# A minibinder on the hydrophobic face of a Sulfitobacter response regulator

The surface covered by this binder was a largely nonpolar patch on a response regulator from Sulfitobacter. A helix bearing exposed phenylalanines formed one part of it, and a neighbouring loop running into another helix formed the rest.

Target sequence: MIISDACGVLVVEADPFLRFAAMGLVEDAGLSGYAAAHSTKAFTVLTSHNDIGIMFTNIEMPGPLNGLELAKIVRRRWPHIAIIVASGASNVAANSLPTGTTFIAKPYLPEAVIAFLKEAASSDRWDAAQLDPPNHA

Starting binder, 78 residues: QEPQEEHNELMLFEYFRAAYSSYKLAKAQGGRLTKEEKAKFKFYTEQTEAYSKLQPDELQDTARPHLEAFKKMLAAVQ

Predicted starting complex, target first:
Amino acid sequence: MIISDACGVLVVEADPFLRFAAMGLVEDAGLSGYAAAHSTKAFTVLTSHNDIGIMFTNIEMPGPLNGLELAKIVRRRWPHIAIIVASGASNVAANSLPTGTTFIAKPYLPEAVIAFLKEAASSDRWDAAQLDPPNHA
Amino acid sequence: QEPQEEHNELMLFEYFRAAYSSYKLAKAQGGRLTKEEKAKFKFYTEQTEAYSKLQPDELQDTARPHLEAFKKMLAAVQ
Repeated sequence: MIISDACGVLVVEADPFLRFAAMGLVEDAGLSGYAAAHSTKAFTVLTSHNDIGIMFTNIEMPGPLNGLELAKIVRRRWPHIAIIVASGASNVAANSLPTGTTFIAKPYLPEAVIAFLKEAASSDRWDAAQLDPPNHA
Repeated sequence: QEPQEEHNELMLFEYFRAAYSSYKLAKAQGGRLTKEEKAKFKFYTEQTEAYSKLQPDELQDTARPHLEAFKKMLAAVQ
């Protein structure tokens, strides 16, 4: 039997106004949302909840780790989590992002983000994390 | 019953979200808004500013650059 649980989205955004707006997009996508203002809180949320399949984070944020460093750690520790990185800076090198990370330039269209969240929540990565390990020949 | 301060903060964030949606719409339409869209953007921006003034200094400071961006866009839309 295939068991499908609701996929949670962790929004990491230091600006309280932009964080509130991003949480609205998660709601519009029909998904459960978690919020963190910085990397320390993000790790607390990730370790406290096992239903998170998506992290939507800014690159530019204050605190001990920026969004690139956060994404690297999350990719390693939670390989099933889809990572979306948003930035207003045009000079972010694509090769500095972890494998499998999606980059979105700010300002982004709400409809595009909602569609991406829905696709990520239904992806093979999240589904595989909820099922048994694959067999090998 | 919610305390008045929590209500004011919620209204700030809700009006901000509405103003920000109008701002993004203007950018997506090349700096053009209909009369109705511009009136909504102006209203949401004014409400965001009014409610921001009811907040502690830190939150007012965070809101200020957003309000400046909204007002600049409002002045520029056709």

At the outset, the binder's first helix lay across target Pro16, Phe17, Leu18, Phe20 and Ala21 and reached Pro107 and Pro110. Its third helix met target Asp15 through Leu18. Structures and binding outcomes alike were computed, not measured. Each trial edited the working design, the best binder up to that point, and was compared with it.

## Trial 1: Lys27Leu

Following Lys27Leu, the target was predicted to be bound better than by the starting design. Both side chains rested on target Pro107 from the first helix, although binder Lys24 now lost its contact with target Pro110. Leucine probably suited the proline ring because it offered hydrocarbon without a charge. The edit was carried forward.

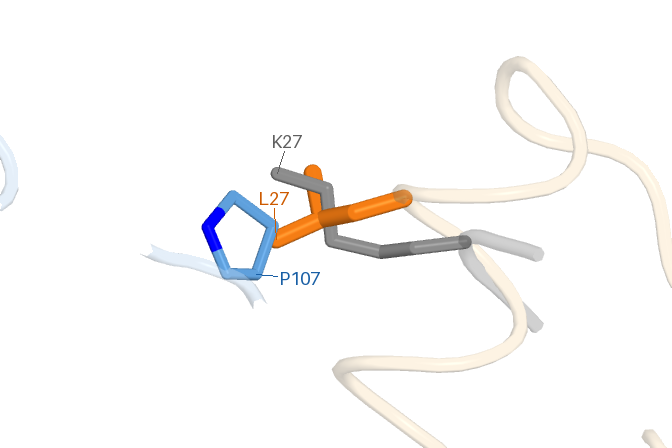
Lys27Leu beside target Pro107, with the old side chain gray, the new one orange and the target's residues blue. These views use one predicted model apiece and draw its polar contacts as dashes; a bond that most other predictions lack is treated as absent in the text.

## Trial 2: His66Arg

His66Arg made a far poorer predicted binder than the working design. The histidine, in the third helix, had hydrogen-bonded to target Asp15 and nestled against Phe17 and Leu18. With arginine, the binder could not be placed reliably. Arginine can pair with aspartate, so the compact ring seemed to matter more than a positive charge. Histidine stayed.

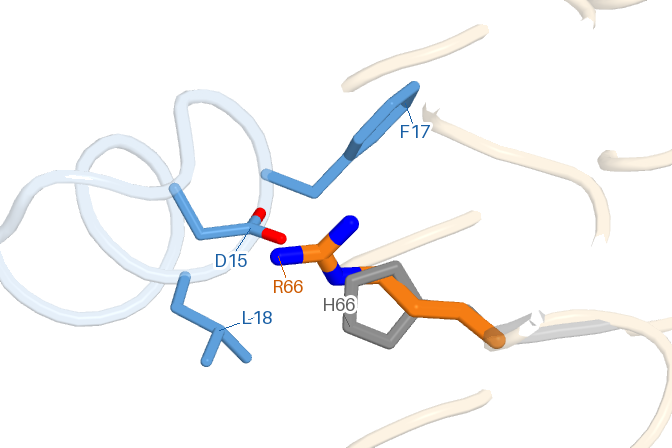
His66Arg laid onto the earlier design's pose, with target Asp15, Phe17 and Leu18.

## Trial 3: Arg17Tyr

Computed affinity after Arg17Tyr was reduced. Arginine, midway along the first helix, had lain against target Ala21 and Gly24. Tyrosine kept both, reached Phe20 and hydrogen-bonded to Asp28. Binder Tyr20 and Lys24 gained contacts with target Ala21 and Pro110 respectively, while binder Leu10 left target Phe20. These mostly added contacts did not explain the decline, and the edit was dropped.

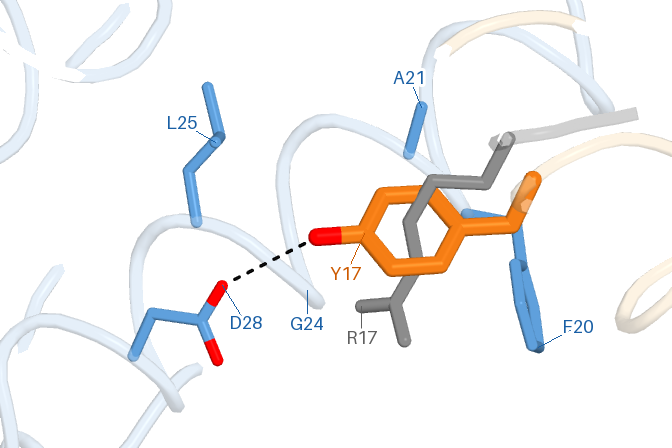
Arg17Tyr with target Phe20, Ala21, Gly24, Leu25 and Asp28.

## Trial 4: Leu59Met

Leu59Met roughly matched the working design in predicted binding. Either side chain leaned on target Phe17 from the third helix, and flexible, nonpolar methionine apparently supplied much the same surface. Leucine was retained.

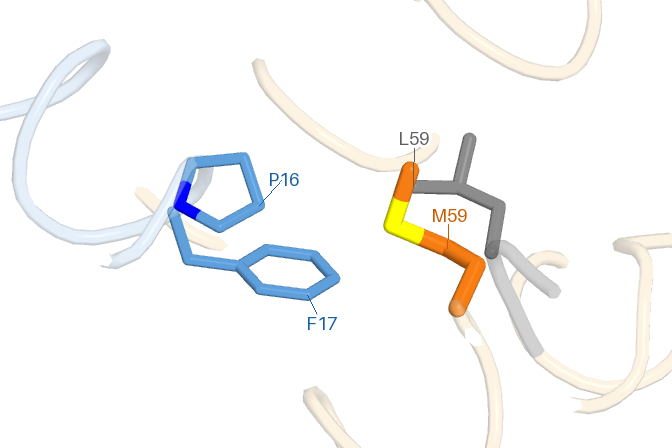
Leu59Met with target Pro16 and Phe17.

## Trial 5: Ala28Glu + Leu59Tyr

The Ala28Glu + Leu59Tyr variant was judged worse in modelled binding. Binder position 28, in the first helix, remained against target Leu109, but tyrosine only grazed target Phe17, where leucine had been well seated. Either a carboxylate beside a nonpolar residue or an ill-fitting ring could have been responsible. Neither edit was kept.

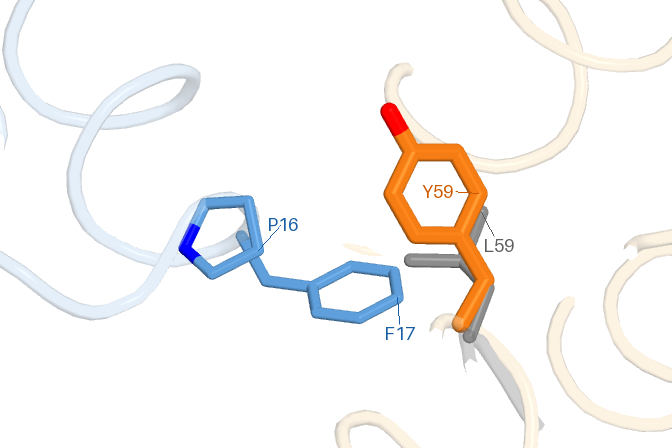
Leu59Tyr with target Pro16 and Phe17.

## Trial 6: Thr62Gln

Following Thr62Gln, the target was expected to be bound about as well as before. This third-helix position touched target Pro16 and Phe17 with either residue, suggesting that the longer polar side chain added little. Threonine remained.

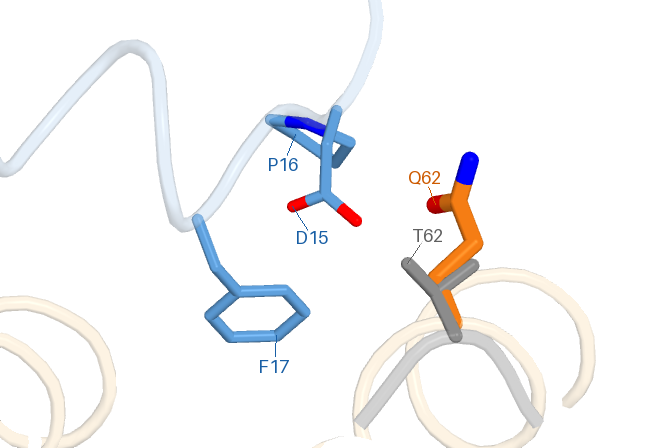
Thr62Gln with target Asp15, Pro16 and Phe17.

## Trial 7: Phe13Ile + Phe16Tyr

Phe13Ile + Phe16Tyr gave a much poorer predicted binder. In the first helix, Phe13 had covered target Pro16, Phe17 and Phe20, while Phe16 had covered target Phe17 and Leu18. No trustworthy bound arrangement emerged for the variant. Branched isoleucine may have fitted badly, or the tyrosine hydroxyl may have been buried without a partner, but the trial could not separate these causes. Both edits were discarded.

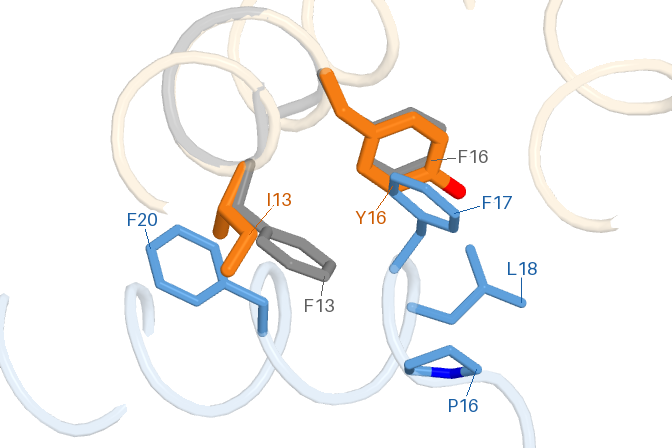
Phe13Ile + Phe16Tyr laid onto the earlier design's pose, with target Pro16, Phe17, Leu18 and Phe20.

## Trial 8: Lys24Thr

Predicted affinity after Lys24Thr improved. In the working design, this first-helix lysine had pressed on target Pro107, whereas threonine lightly brushed Pro107, Tyr108, Leu109 and Pro110. With contacts so faint, the benefit plausibly came from removing a long, charged side chain from a nonpolar stretch. Thr24 joined Leu27 in the working design.

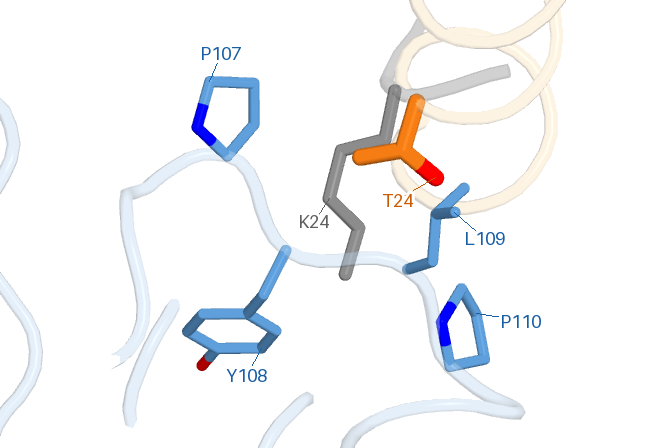
Lys24Thr with target Pro107, Tyr108, Leu109 and Pro110.

## Trial 9: Leu12Phe

Leu12Phe underperformed the working design in computed binding. The new ring in the first helix met target Phe17, as leucine had, but binder His66 lost its contact with that same residue. The larger side chain may have disturbed the way the two binder helices shared the target ring. Leucine was kept.

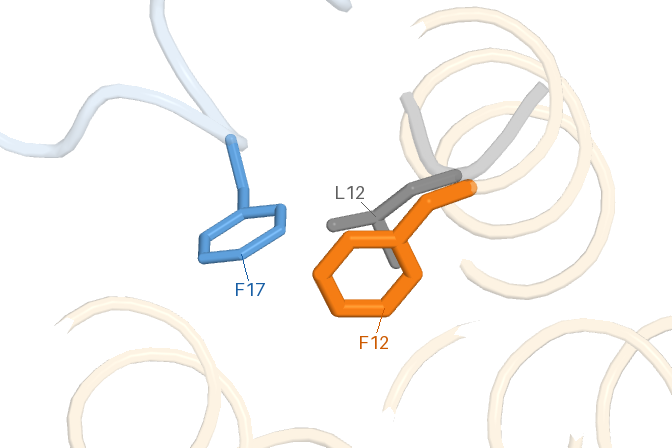
Leu12Phe with target Phe17.

## Trial 10: Tyr20Arg

When the Tyr20Arg variant was modelled, its binding was judged worse. Both residues reached target Leu18 from the first helix, so the contacts alone gave no explanation. An aromatic face may simply have been a better neighbour for leucine than a flexible, charged chain. The edit was set aside.

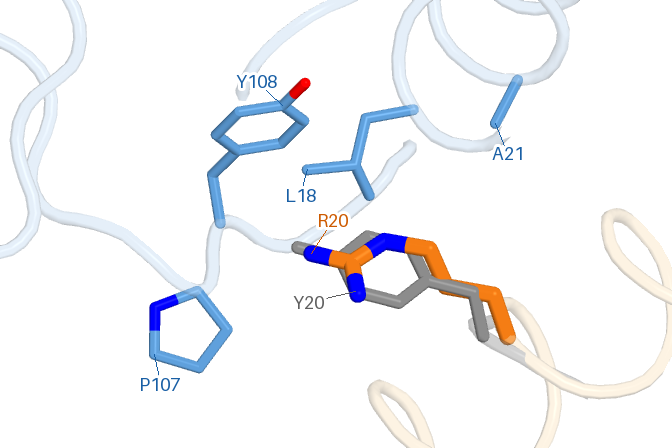
Tyr20Arg with target Leu18, Ala21, Pro107 and Tyr108.

## Trial 11: Phe13Leu + Thr62Gln

With Phe13Leu + Thr62Gln, the target was predicted to be held about as well as by the working design. Leucine gave up target Pro16 but kept Phe17 and Phe20, and glutamine preserved threonine's contacts with Pro16 and Phe17. Since Thr62Gln alone had been neutral, binder position 13 appeared not to require a ring. Neither edit was adopted.

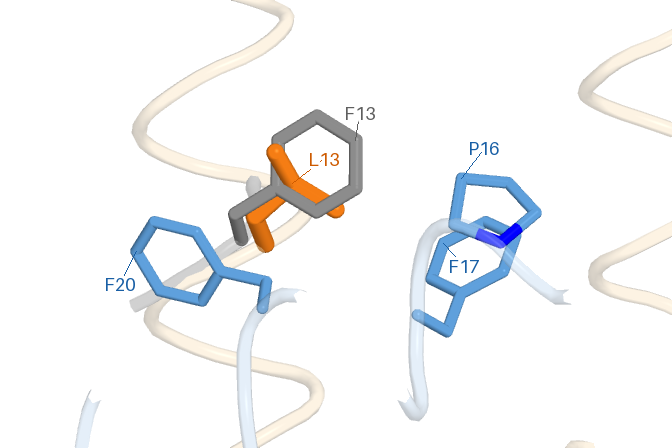
Phe13Leu with target Pro16, Phe17 and Phe20.

## Trial 12: Thr24Ala + Leu27Val

Thr24Ala + Leu27Val yielded a better predicted binder. Alanine settled against target Pro107, Tyr108 and Leu109, which threonine had only skimmed, and valine stayed on Pro107. Nearby, binder Tyr20 gained a contact with target Tyr108, binder Ser21 with target Pro110, and binder Leu25 with target Leu109.

The smaller side chains probably let the first helix lie closer to the loop, bringing unedited neighbours into play. Neither edit could be credited alone, and both were carried forward.

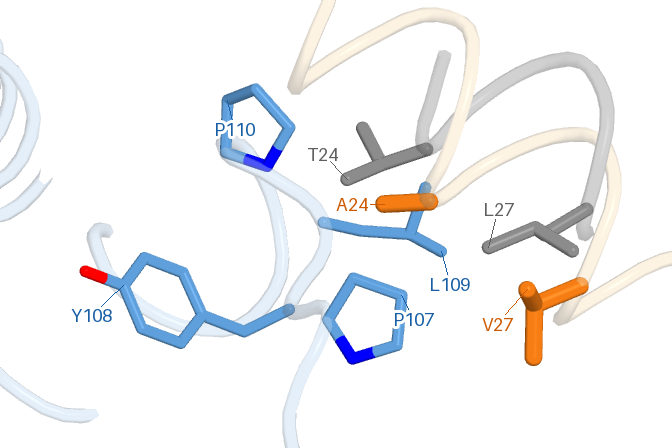
Thr24Ala + Leu27Val with target Pro107, Tyr108, Leu109 and Pro110.

## Trial 13: Tyr23Phe

Modelled affinity after Tyr23Phe was essentially unchanged. Either ring lay against target Pro107 from the first helix, which suggested that the hydroxyl contributed little. Tyrosine remained in place.

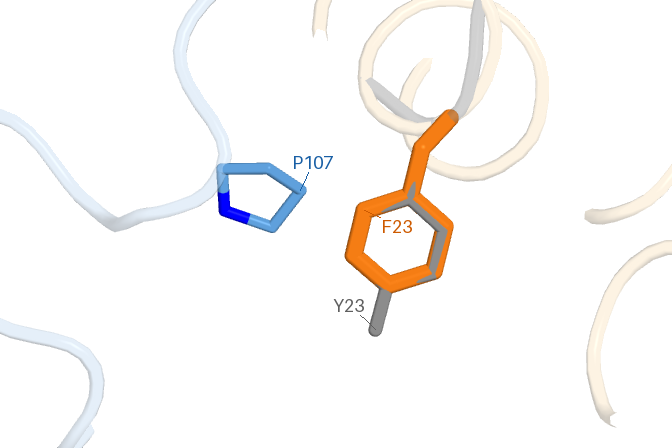
Tyr23Phe with target Pro107.

## Trial 14: Glu14Lys

Glu14Lys stood about level with the working design in predicted binding. Both first-helix side chains touched target Phe20. Indifference to a reversed charge implied a contact made through the methylene groups that the two residues share. Glutamate was retained.

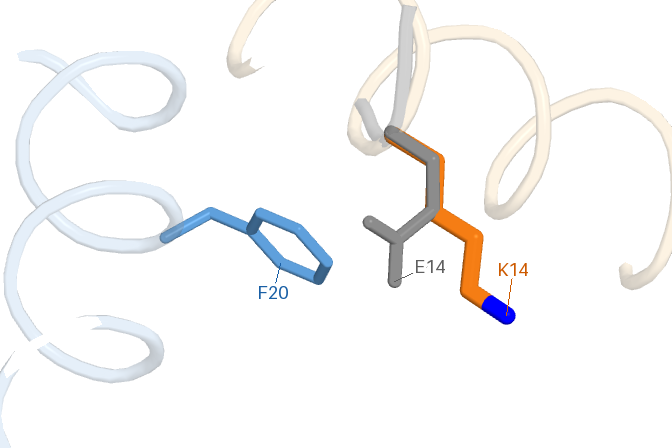
Glu14Lys with target Phe20.

## Trial 15: Phe13Tyr

The Phe13Tyr variant was judged about equivalent in computed binding. Tyrosine covered target Pro16, Phe17 and Phe20 just as phenylalanine had, its hydroxyl apparently accommodated without benefit. The edit was not taken up.

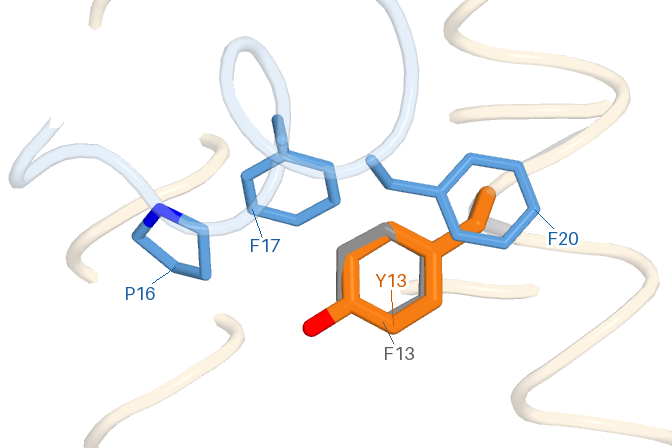
Phe13Tyr with target Pro16, Phe17 and Phe20.

## Trial 16: Leu12Met

Following Leu12Met, the target was expected to be bound much as before. Methionine maintained the contact with target Phe17, although binder Leu59 lost its own. A pliable chain may have fitted this position more easily than the rigid phenylalanine tried earlier. Leucine stayed.

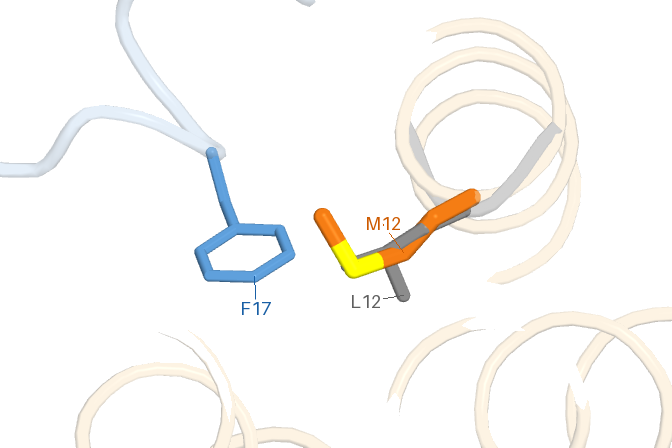
Leu12Met with target Phe17.

## Trial 17: Phe13Leu + Glu14Lys

Phe13Leu + Glu14Lys gave a binder predicted to be on par with the working design. Leucine again released target Pro16 while holding Phe17 and Phe20, and lysine remained on Phe20. This agreed with the tolerance already seen for each edit, and neither was carried forward.

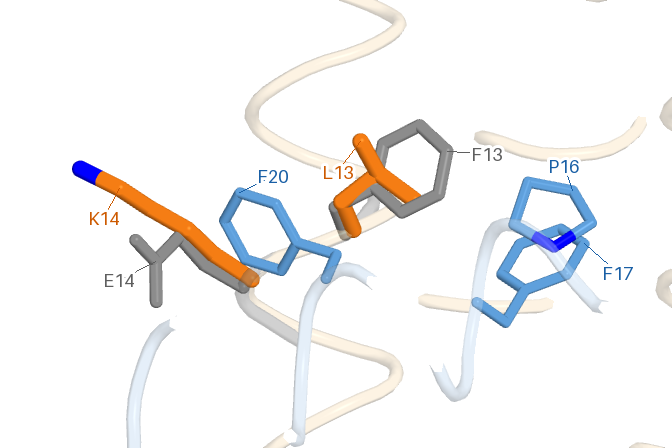
Phe13Leu + Glu14Lys with target Pro16, Phe17 and Phe20.

## The final design: Lys24Ala + Lys27Val

The best design overall came from trial 12, and its predicted binding ranked far above that of the start. It differed only by Lys24Ala + Lys27Val, and its interface was modelled with confidence.

Final sequence: QEPQEEHNELMLFEYFRAAYSSYALAVAQGGRLTKEEKAKFKFYTEQTEAYSKLQPDELQDTARPHLEAFKKMLAAVQ

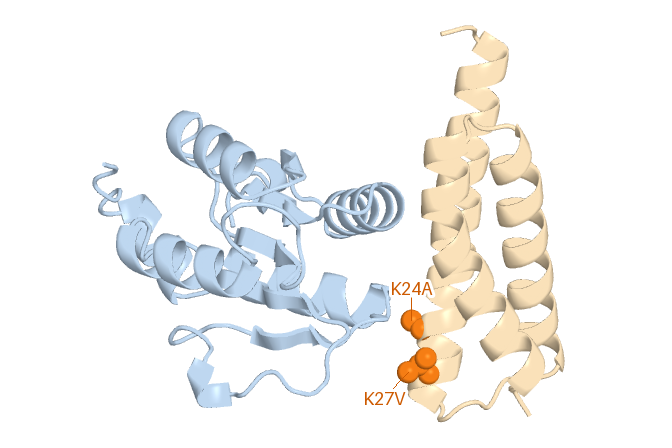
The whole final complex, with the target pale blue, the binder pale orange and the side chains that differ from the start as orange spheres.

## What this target wants from a binder

The predictions favored compact, uncharged side chains facing target Pro107 through Pro110. Every gain came from binder positions 24 and 27, where alanine and valine were the best pair tried. Around them, binder Tyr20, Ser21, Leu25, Ala28 and an aromatic ring at position 23 completed the contact with this stretch.

On the target helix, the predictions favored a mostly nonpolar enclosure for Phe17, built from binder Leu12, Phe13, Phe16, Leu59, Thr62, Ala63 and His66. Polar anchors flanked the patch. Binder His66 hydrogen-bonded to target Asp15, and in the final model binder Arg17 formed a salt bridge with target Asp28 and a hydrogen bond to the backbone of Gly24. The binder tolerated methionine at 12 or 59, leucine or tyrosine at 13, lysine at 14 and glutamine at 62.

The choices to avoid, by the same predictions, were lysine at binder positions 24 and 27, phenylalanine at 12, tyrosine at 17, arginine at 20 and especially arginine at 66. Ala28Glu + Leu59Tyr and, far more strongly, Phe13Ile + Phe16Tyr were disfavored as pairs, with the share of each edit unresolved.